The target was a YD repeat-containing protein from Streptomyces.

Target sequence: MYREFLTPDDEEVYEATGEWPDSDESGARVLNLRDLSGQSLIFSYDSLARSVRIRWTDHQGTEVLDCFRESATRLSFTSGSSSKHISIDFNMGECTGTMEIQLTPILSVRDRVMFQ

Starting binder sequence: SYKFSGKPENPKVEKELIKKADILTKTAPKKMGKESYRDALARFIRALKDYIEDTGSPELIKVAKEFKKEQEKILKKMGIDEDSVGLDFNFDDN

Folding the sequences together gives this model.
């Protein structure tokens, strides 16, 4: 069953992050983002393959996380008064998932997979 | 033999699937490493097969047949197993 991955337009991404997405060699959208402490997040999303990839590198260049996840259904960017977030919903059939990435002030990732 | 679910076509999705097939044929093989290309290709083929199984789109079936022929050549050059990316589909029998 083909299930669409709903992603924001580039303009919405720019308004939320201050960055225009690039395309990688396969046509996935790529954002290169940083937190206030200089940690790096390379966030990729592919609306056709319905996948995301998160590569988190600390300020010393150490890779903290390289996570790839399929079956994404919705990508959104949200801003609060003190923080900015990326939210991704997943539907894997017998499981659902959410991933929340805090971009500012300091990078963090919360990833949940639940049976349904 | 394939059995299609009869869901309506989505012209936006079809346009994007055709565009991605072109990228994966003409651009990505020259710029990506073997493992990264295999993974990207496998993910795209899954989405393409899902869409065709839902809709039976004649245009996308044509695209998929041409794409398969192109990919057979590319995968041979790169040393990638066709079964590892799911290239063994055949819509000729529908």

Every structure and binding outcome described here was predicted by computer, not measured.

The first mutant carried K20R in the binder's first helix. K20 formed a salt bridge with target D46, lay against target S26 and L48, and hydrogen-bonded to the S26 backbone. The mutant outperformed the starting design in silico and became the reference, the design on which further swaps were made and judged. R20 kept the salt bridge and the L48 contact, and now bonded to the target backbone at both S26 and G27. Its broad guanidinium group probably spanned acceptors that lysine's amine could not reach together.

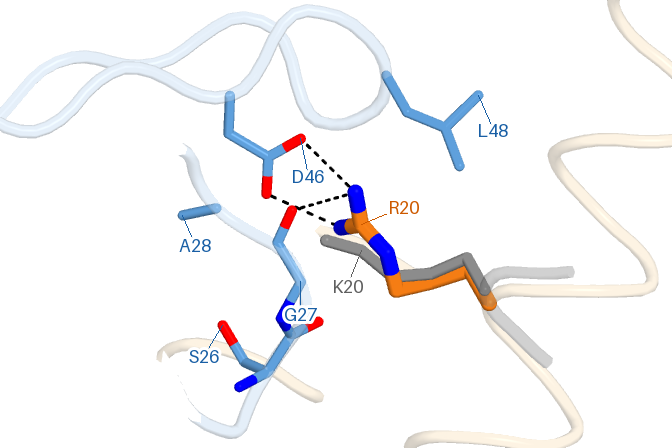
K20R beside target S26, G27, D46 and L48, with the old side chain gray, the new one orange and target residues blue. Throughout, dashed lines are the polar contacts of just the one model drawn; a bond that most other predictions lack is treated as absent in the text.

Next came A28H+R46K+D54V. Binder A28 grazed target E25, R46 paired with target E70 near the like-charged target R50, and D54 rested on target M1 and Y2, bonding to the Y2 backbone. The result was a large predicted loss. No reliable bound arrangement emerged. Valine's inability to make the D54 hydrogen bond may have mattered, but no swap was isolated.

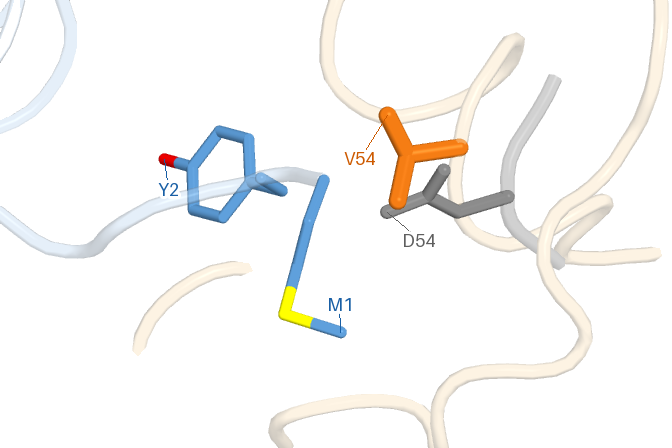
D54V with target M1 and Y2.

E9V+K73P altered a loop and the third helix of the binder, where neither residue had a lasting target contact. The pair was predicted to improve binding, and both swaps entered the reference. V9 and P73 did not engage the target either, so the contacts left the gain unexplained.

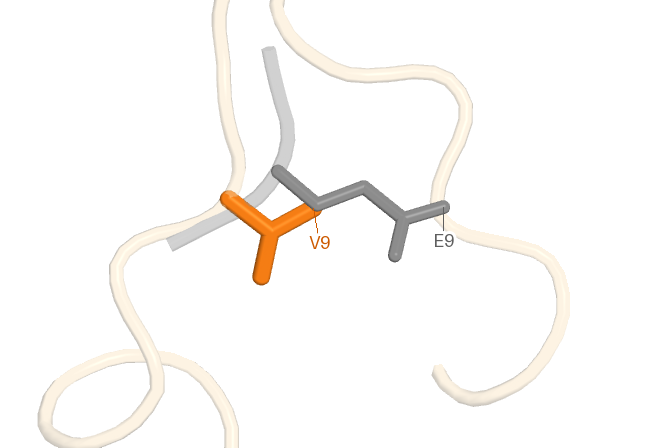
E9V, with no target residue near enough to draw.

R20Q put a neutral amide in place of the arginine that engaged target S26, G27, D46 and L48. This mutant underperformed the reference by a wide margin in silico. Q20 retained the S26 hydrogen bond and L48 contact but lost the D46 salt bridge and G27 bond, while binder I23 slipped off S26. The site appeared to reward positive charge and reach.

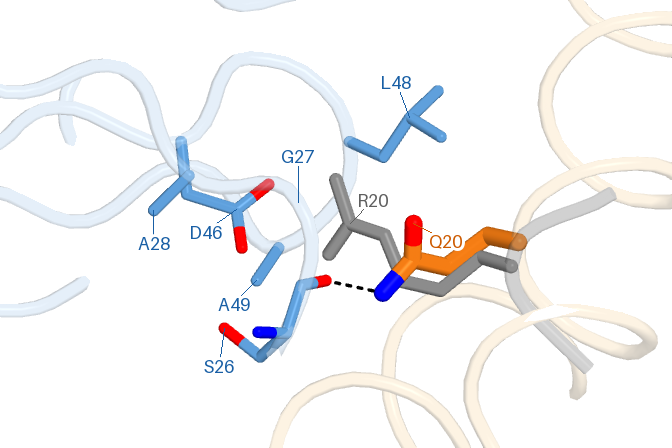
R20Q among target S26, G27, D46 and L48.

In the binder's second helix, A42V enlarged an alanine with no persistent target contact. Predicted binding was essentially unchanged, and the swap was not kept. Valine found no partner either, which probably explained the indifference.

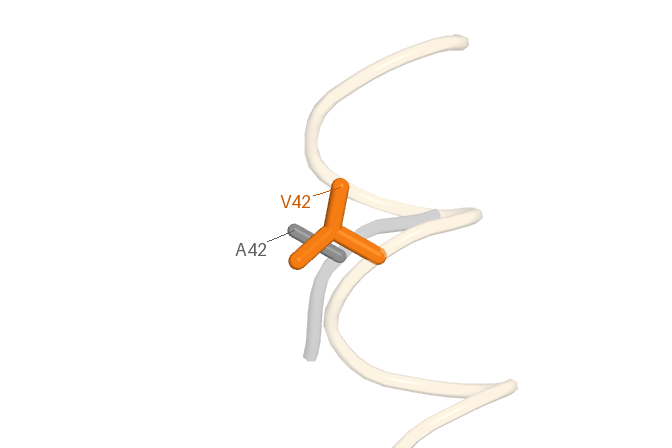
A42V, with no target residue within drawing range.

R20Q+D39N+E72K replaced the arginine paired with target D46, along with second- and third-helix residues that had no regular target partner. The combination was predicted to impair binding severely. Its placement on the target was uncertain, and since R20Q alone had caused a large loss, that swap could have been sufficient.

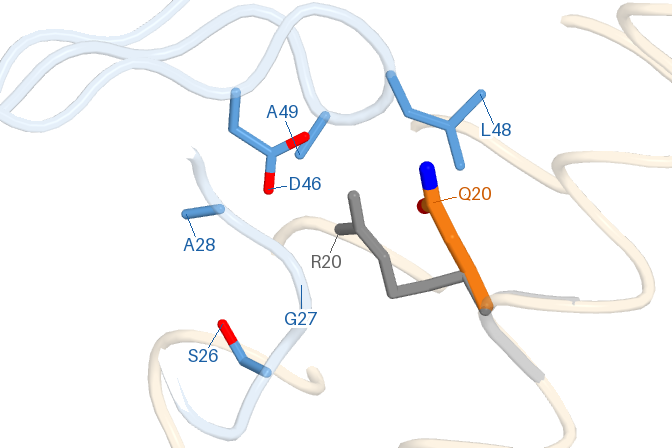
R20Q overlaid on the reference pose, near target S26, G27, D46 and L48.

K7Y+I23Y+D50F introduced aromatic rings. Binder K7, in a loop, brushed target M1; I23, in the first helix, touched target S26; and D50, in the second, lay on target M1 and Y2 while forming a salt bridge with target R50. A large predicted loss followed. Y7 settled on M1, Y23 bonded to the backbone of target E25, and F50 leaned on R50 without the salt bridge. Binder N10 gained a hydrogen bond to target E4 and A40 met S26, while binder K31 left E25. The new contacts apparently did not repay those surrendered, though the blame could not be divided.

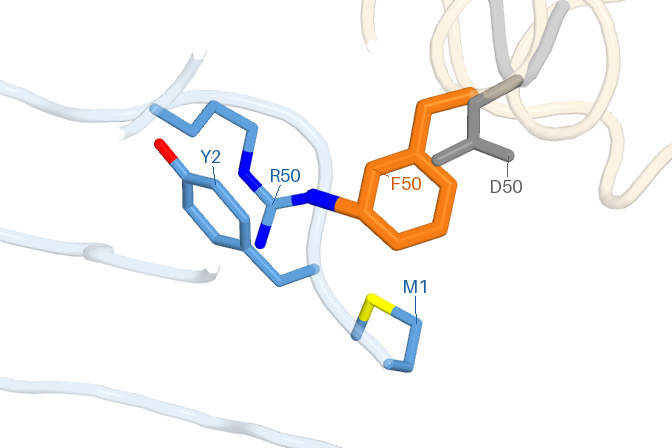
D50F with target M1, Y2 and R50.

L24S+A47K changed lightly engaged binder residues: L24 skimmed target S26, and A47, in the second helix, sat at the edge of contact with target Y2, L48, A49 and R50. In silico, the mutant badly underperformed. It yielded no trustworthy complex. Lysine may have been crowded and repelled by R50, or serine may have weakened the first helix.

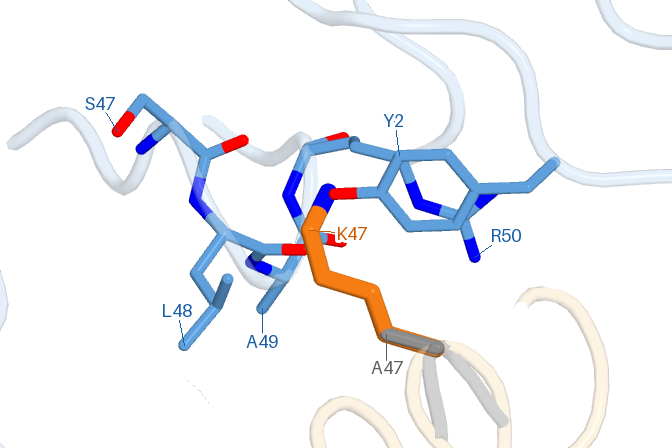
A47K superimposed on the reference pose, with target Y2, L48, A49 and R50.

K31Y replaced a lysine at the end of the first helix that rested against target E25. There was no clear predicted gain or loss, so the reference stood. Y31 also rested on E25, although binder D54 no longer packed against target Y2. A positive charge seemed dispensable at position 31.

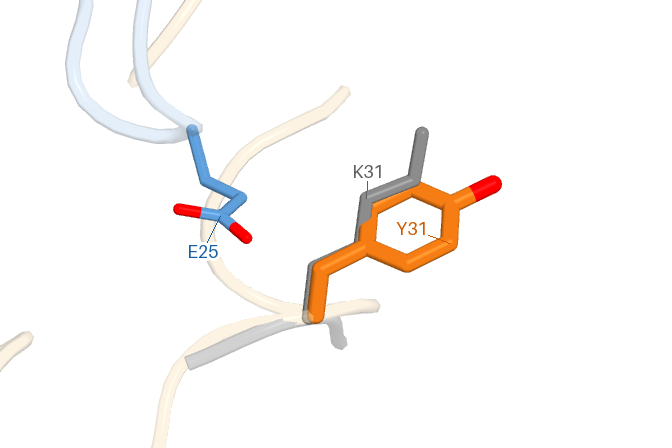
K31Y next to target E25.

R43E+A47M+D54W reworked the second helix. Binder R43 lay across target F68 and formed a salt bridge with target E70, A47 sat near target Y2 and L48 through R50, and D54 held target M1 and Y2. Binding was predicted to be greatly impaired. With no dependable pose, the causes remained conjectural: E43 would face the like-charged E70, and the bulkier M47 and W54 might not fit.

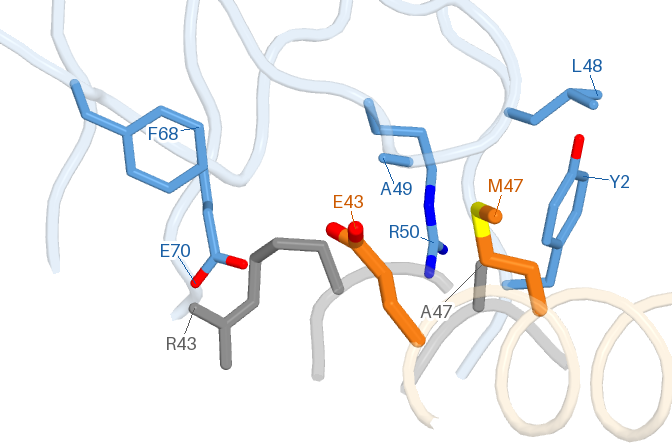
R43E+A47M with target Y2, L48, A49, R50, F68 and E70.

A40N lengthened a second-helix residue that only just reached target S26. It underperformed the reference in silico. N40 both packed against S26 and hydrogen-bonded to it, so the contacts alone did not explain the loss. Stripping water from the amide may have cost more than the new bond returned.

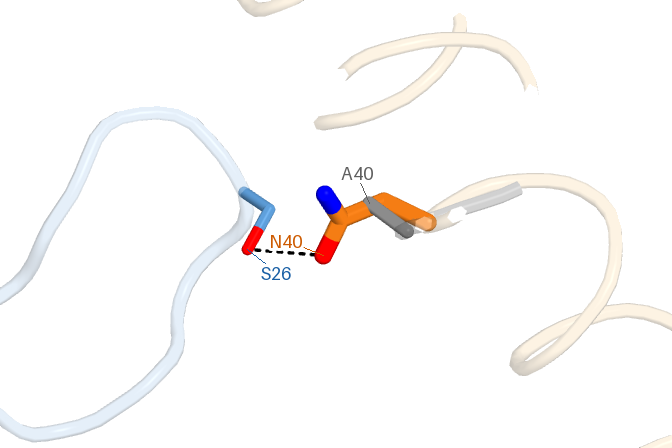
A40N beside target S26.

R20E+R43K exchanged the binder arginines that paired with target D46 and E70, respectively. The predicted loss was large, and the binder could not be placed with confidence. Repulsion between E20 and D46 was a plausible cause, though a contribution from R43K could not be excluded.

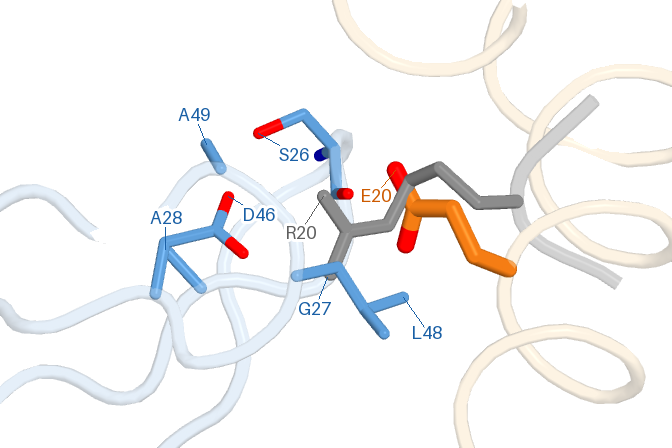
R20E near target S26, G27, D46 and L48.

A47Q+D50N placed amides where binder A47 had grazed target Y2 and L48 through R50, and where D50 had met target M1, Y2 and R50. This mutant, too, strongly underperformed in silico. Its contacts could not be read reliably. Glutamine may have been too large for the alanine's space, or neutralizing D50 may have weakened the attraction to R50.

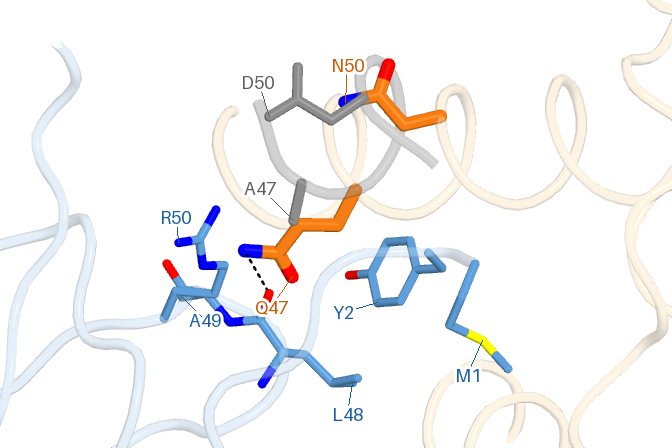
A47Q+D50N with target M1, Y2, L48, A49 and R50.

E16L+R20K+E72K changed a first-helix glutamate lying against target L48, restored lysine opposite target D46, and reversed a charge with no stable target contact. Together the swaps were predicted to impair binding sharply, and no convincing complex formed. Undoing K20R probably cost something, but the starting design had docked with lysine there, suggesting that the other swaps also contributed.

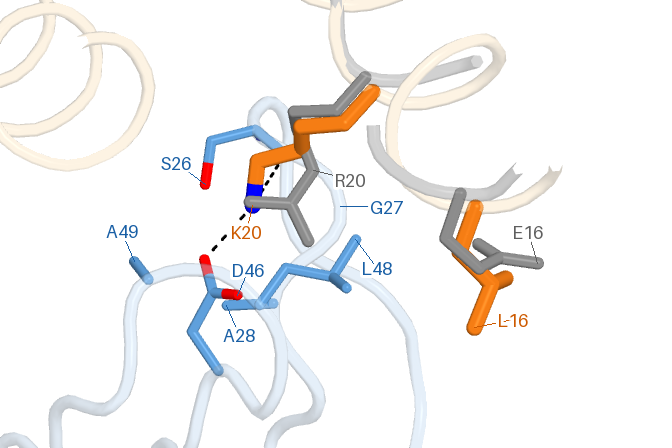
E16L+R20K among target S26, G27, D46 and L48.

N10D+A42V+E72K involved a loop and the second and third helices, at binder positions without consistent target contacts. It produced a predicted gain and became the reference. V42 and K72 still had no target partner, and D10 sat near the like-charged target E4. Elsewhere, binder R43 gained packing against target A49, as did F44 against target L48, while D50 lost its salt bridge with target R50 and D54 its packing against target Y2. A subtle reseating of the second helix might have helped, but the contacts offered no clear explanation. A42V had been neutral alone, and no individual swap could be credited.

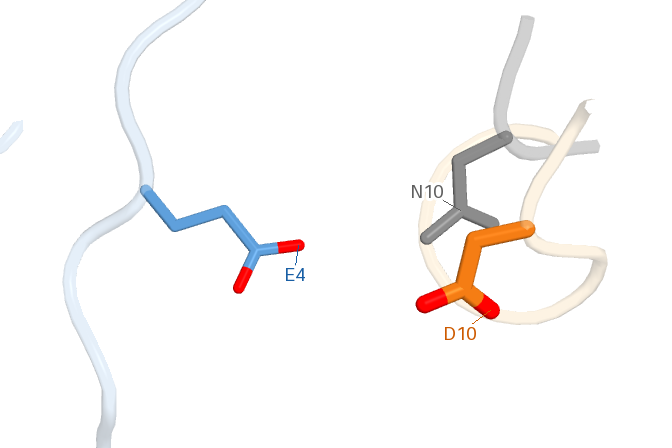
N10D and target E4.

E16W put a bulky indole in place of the glutamate resting on target L48. The mutant heavily underperformed the new reference in silico. No credible pose was found. Tryptophan may have crowded L48, or the position may have needed a polar, acidic tip, which would also fit the earlier mutant containing E16L.

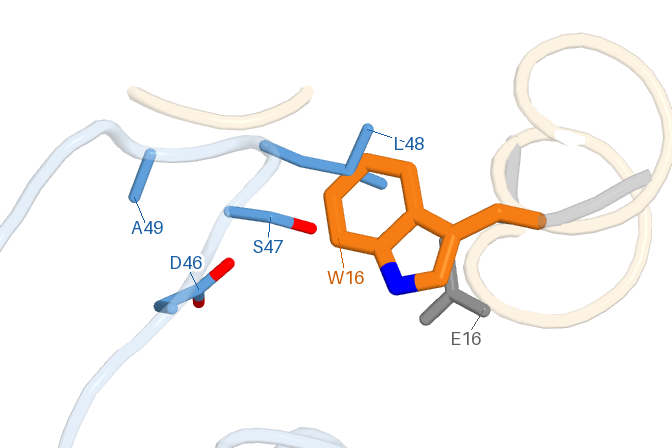
E16W laid over the reference pose, with target D46, S47, L48 and A49.

R20P+A28R+F44M changed the binder arginine holding target D46 and the S26 and G27 backbone, the alanine brushing target E25, and the phenylalanine against target L48. A large predicted loss resulted, with no well-defined complex. Proline could not supply arginine's interactions and probably distorted the first helix, although the other swaps may have added to the damage.

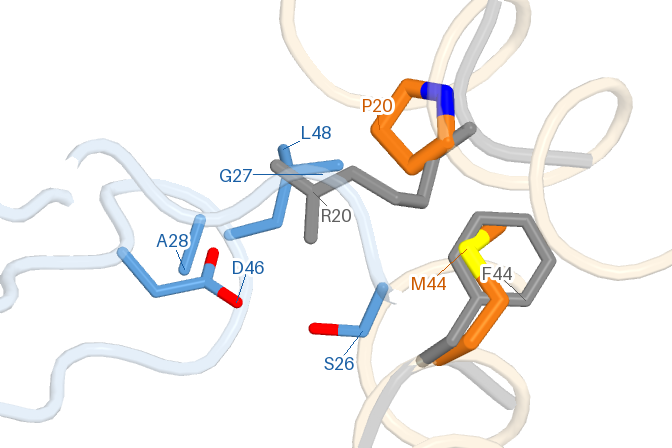
R20P+F44M placed on the reference pose, near target S26, G27, D46 and L48.

R20V+L24M+Y51I replaced that same arginine, the leucine against target S26, and the second-helix tyrosine against target Y2. It was predicted to impair binding greatly. The bound geometry was unresolved. Valine lacked the charge and length that position 20 appeared to need, but its effect could not be separated from the others.

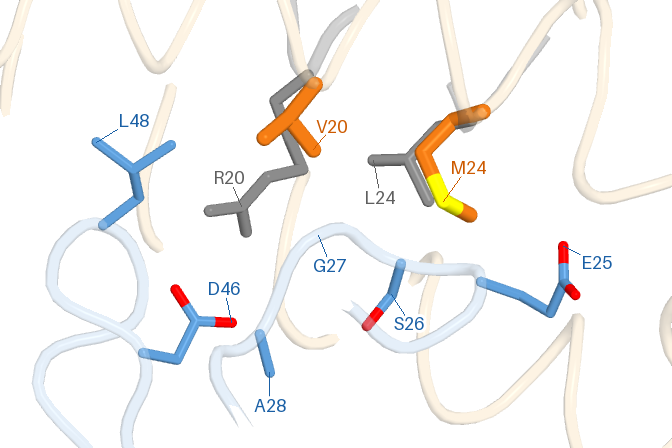
R20V+L24M with target E25, S26, G27, D46 and L48.

The best design overall therefore carried E9V+N10D+K20R+A42V+E72K+K73P. It far outperformed the starting binder in silico, and its interface was predicted with confidence.

Final binder sequence: SYKFSGKPVDPKVEKELIKRADILTKTAPKKMGKESYRDALVRFIRALKDYIEDTGSPELIKVAKEFKKEQKPILKKMGIDEDSVGLDFNFDDN

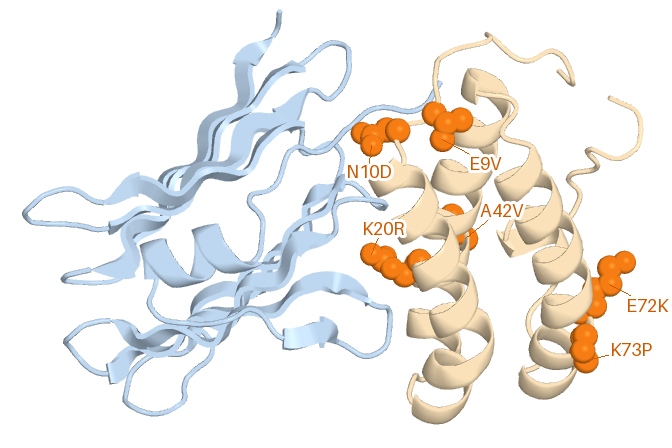
The whole final complex, with the target pale blue, the binder pale orange and the side chains that differ from the start as orange spheres.

Above all, the predictions favored arginine at binder position 20, where a long, positive side chain could pair with target D46 and bond to the target backbone at S26 and G27. Lysine served less well and glutamine far less well. Nearby, binder E16, L17, F44 and A47 surrounded target L48, while I23, L24, K31 and M32 covered target E25 and S26, with tyrosine tolerated at position 31. Binder R43 and R46 offered positive charge to target E70, and R43 also lay on target A49 and F68. Binder V13, D50, Y51 and D54 held the target's N-terminal M1 and Y2, with D54 bonding to the backbone.

The predictions disfavored tryptophan at binder position 16 and asparagine at 40. They also went against every mutant that enlarged A47 or replaced R43, D50 or D54, so a small residue at 47, arginine at 43 and aspartates at 50 and 54 were the safer choices, although those swaps were only tried in combinations. Apart from K20R, the predicted gains came from grouped swaps at positions that had lacked steady target contacts, leaving the side chains that carried the interface in place.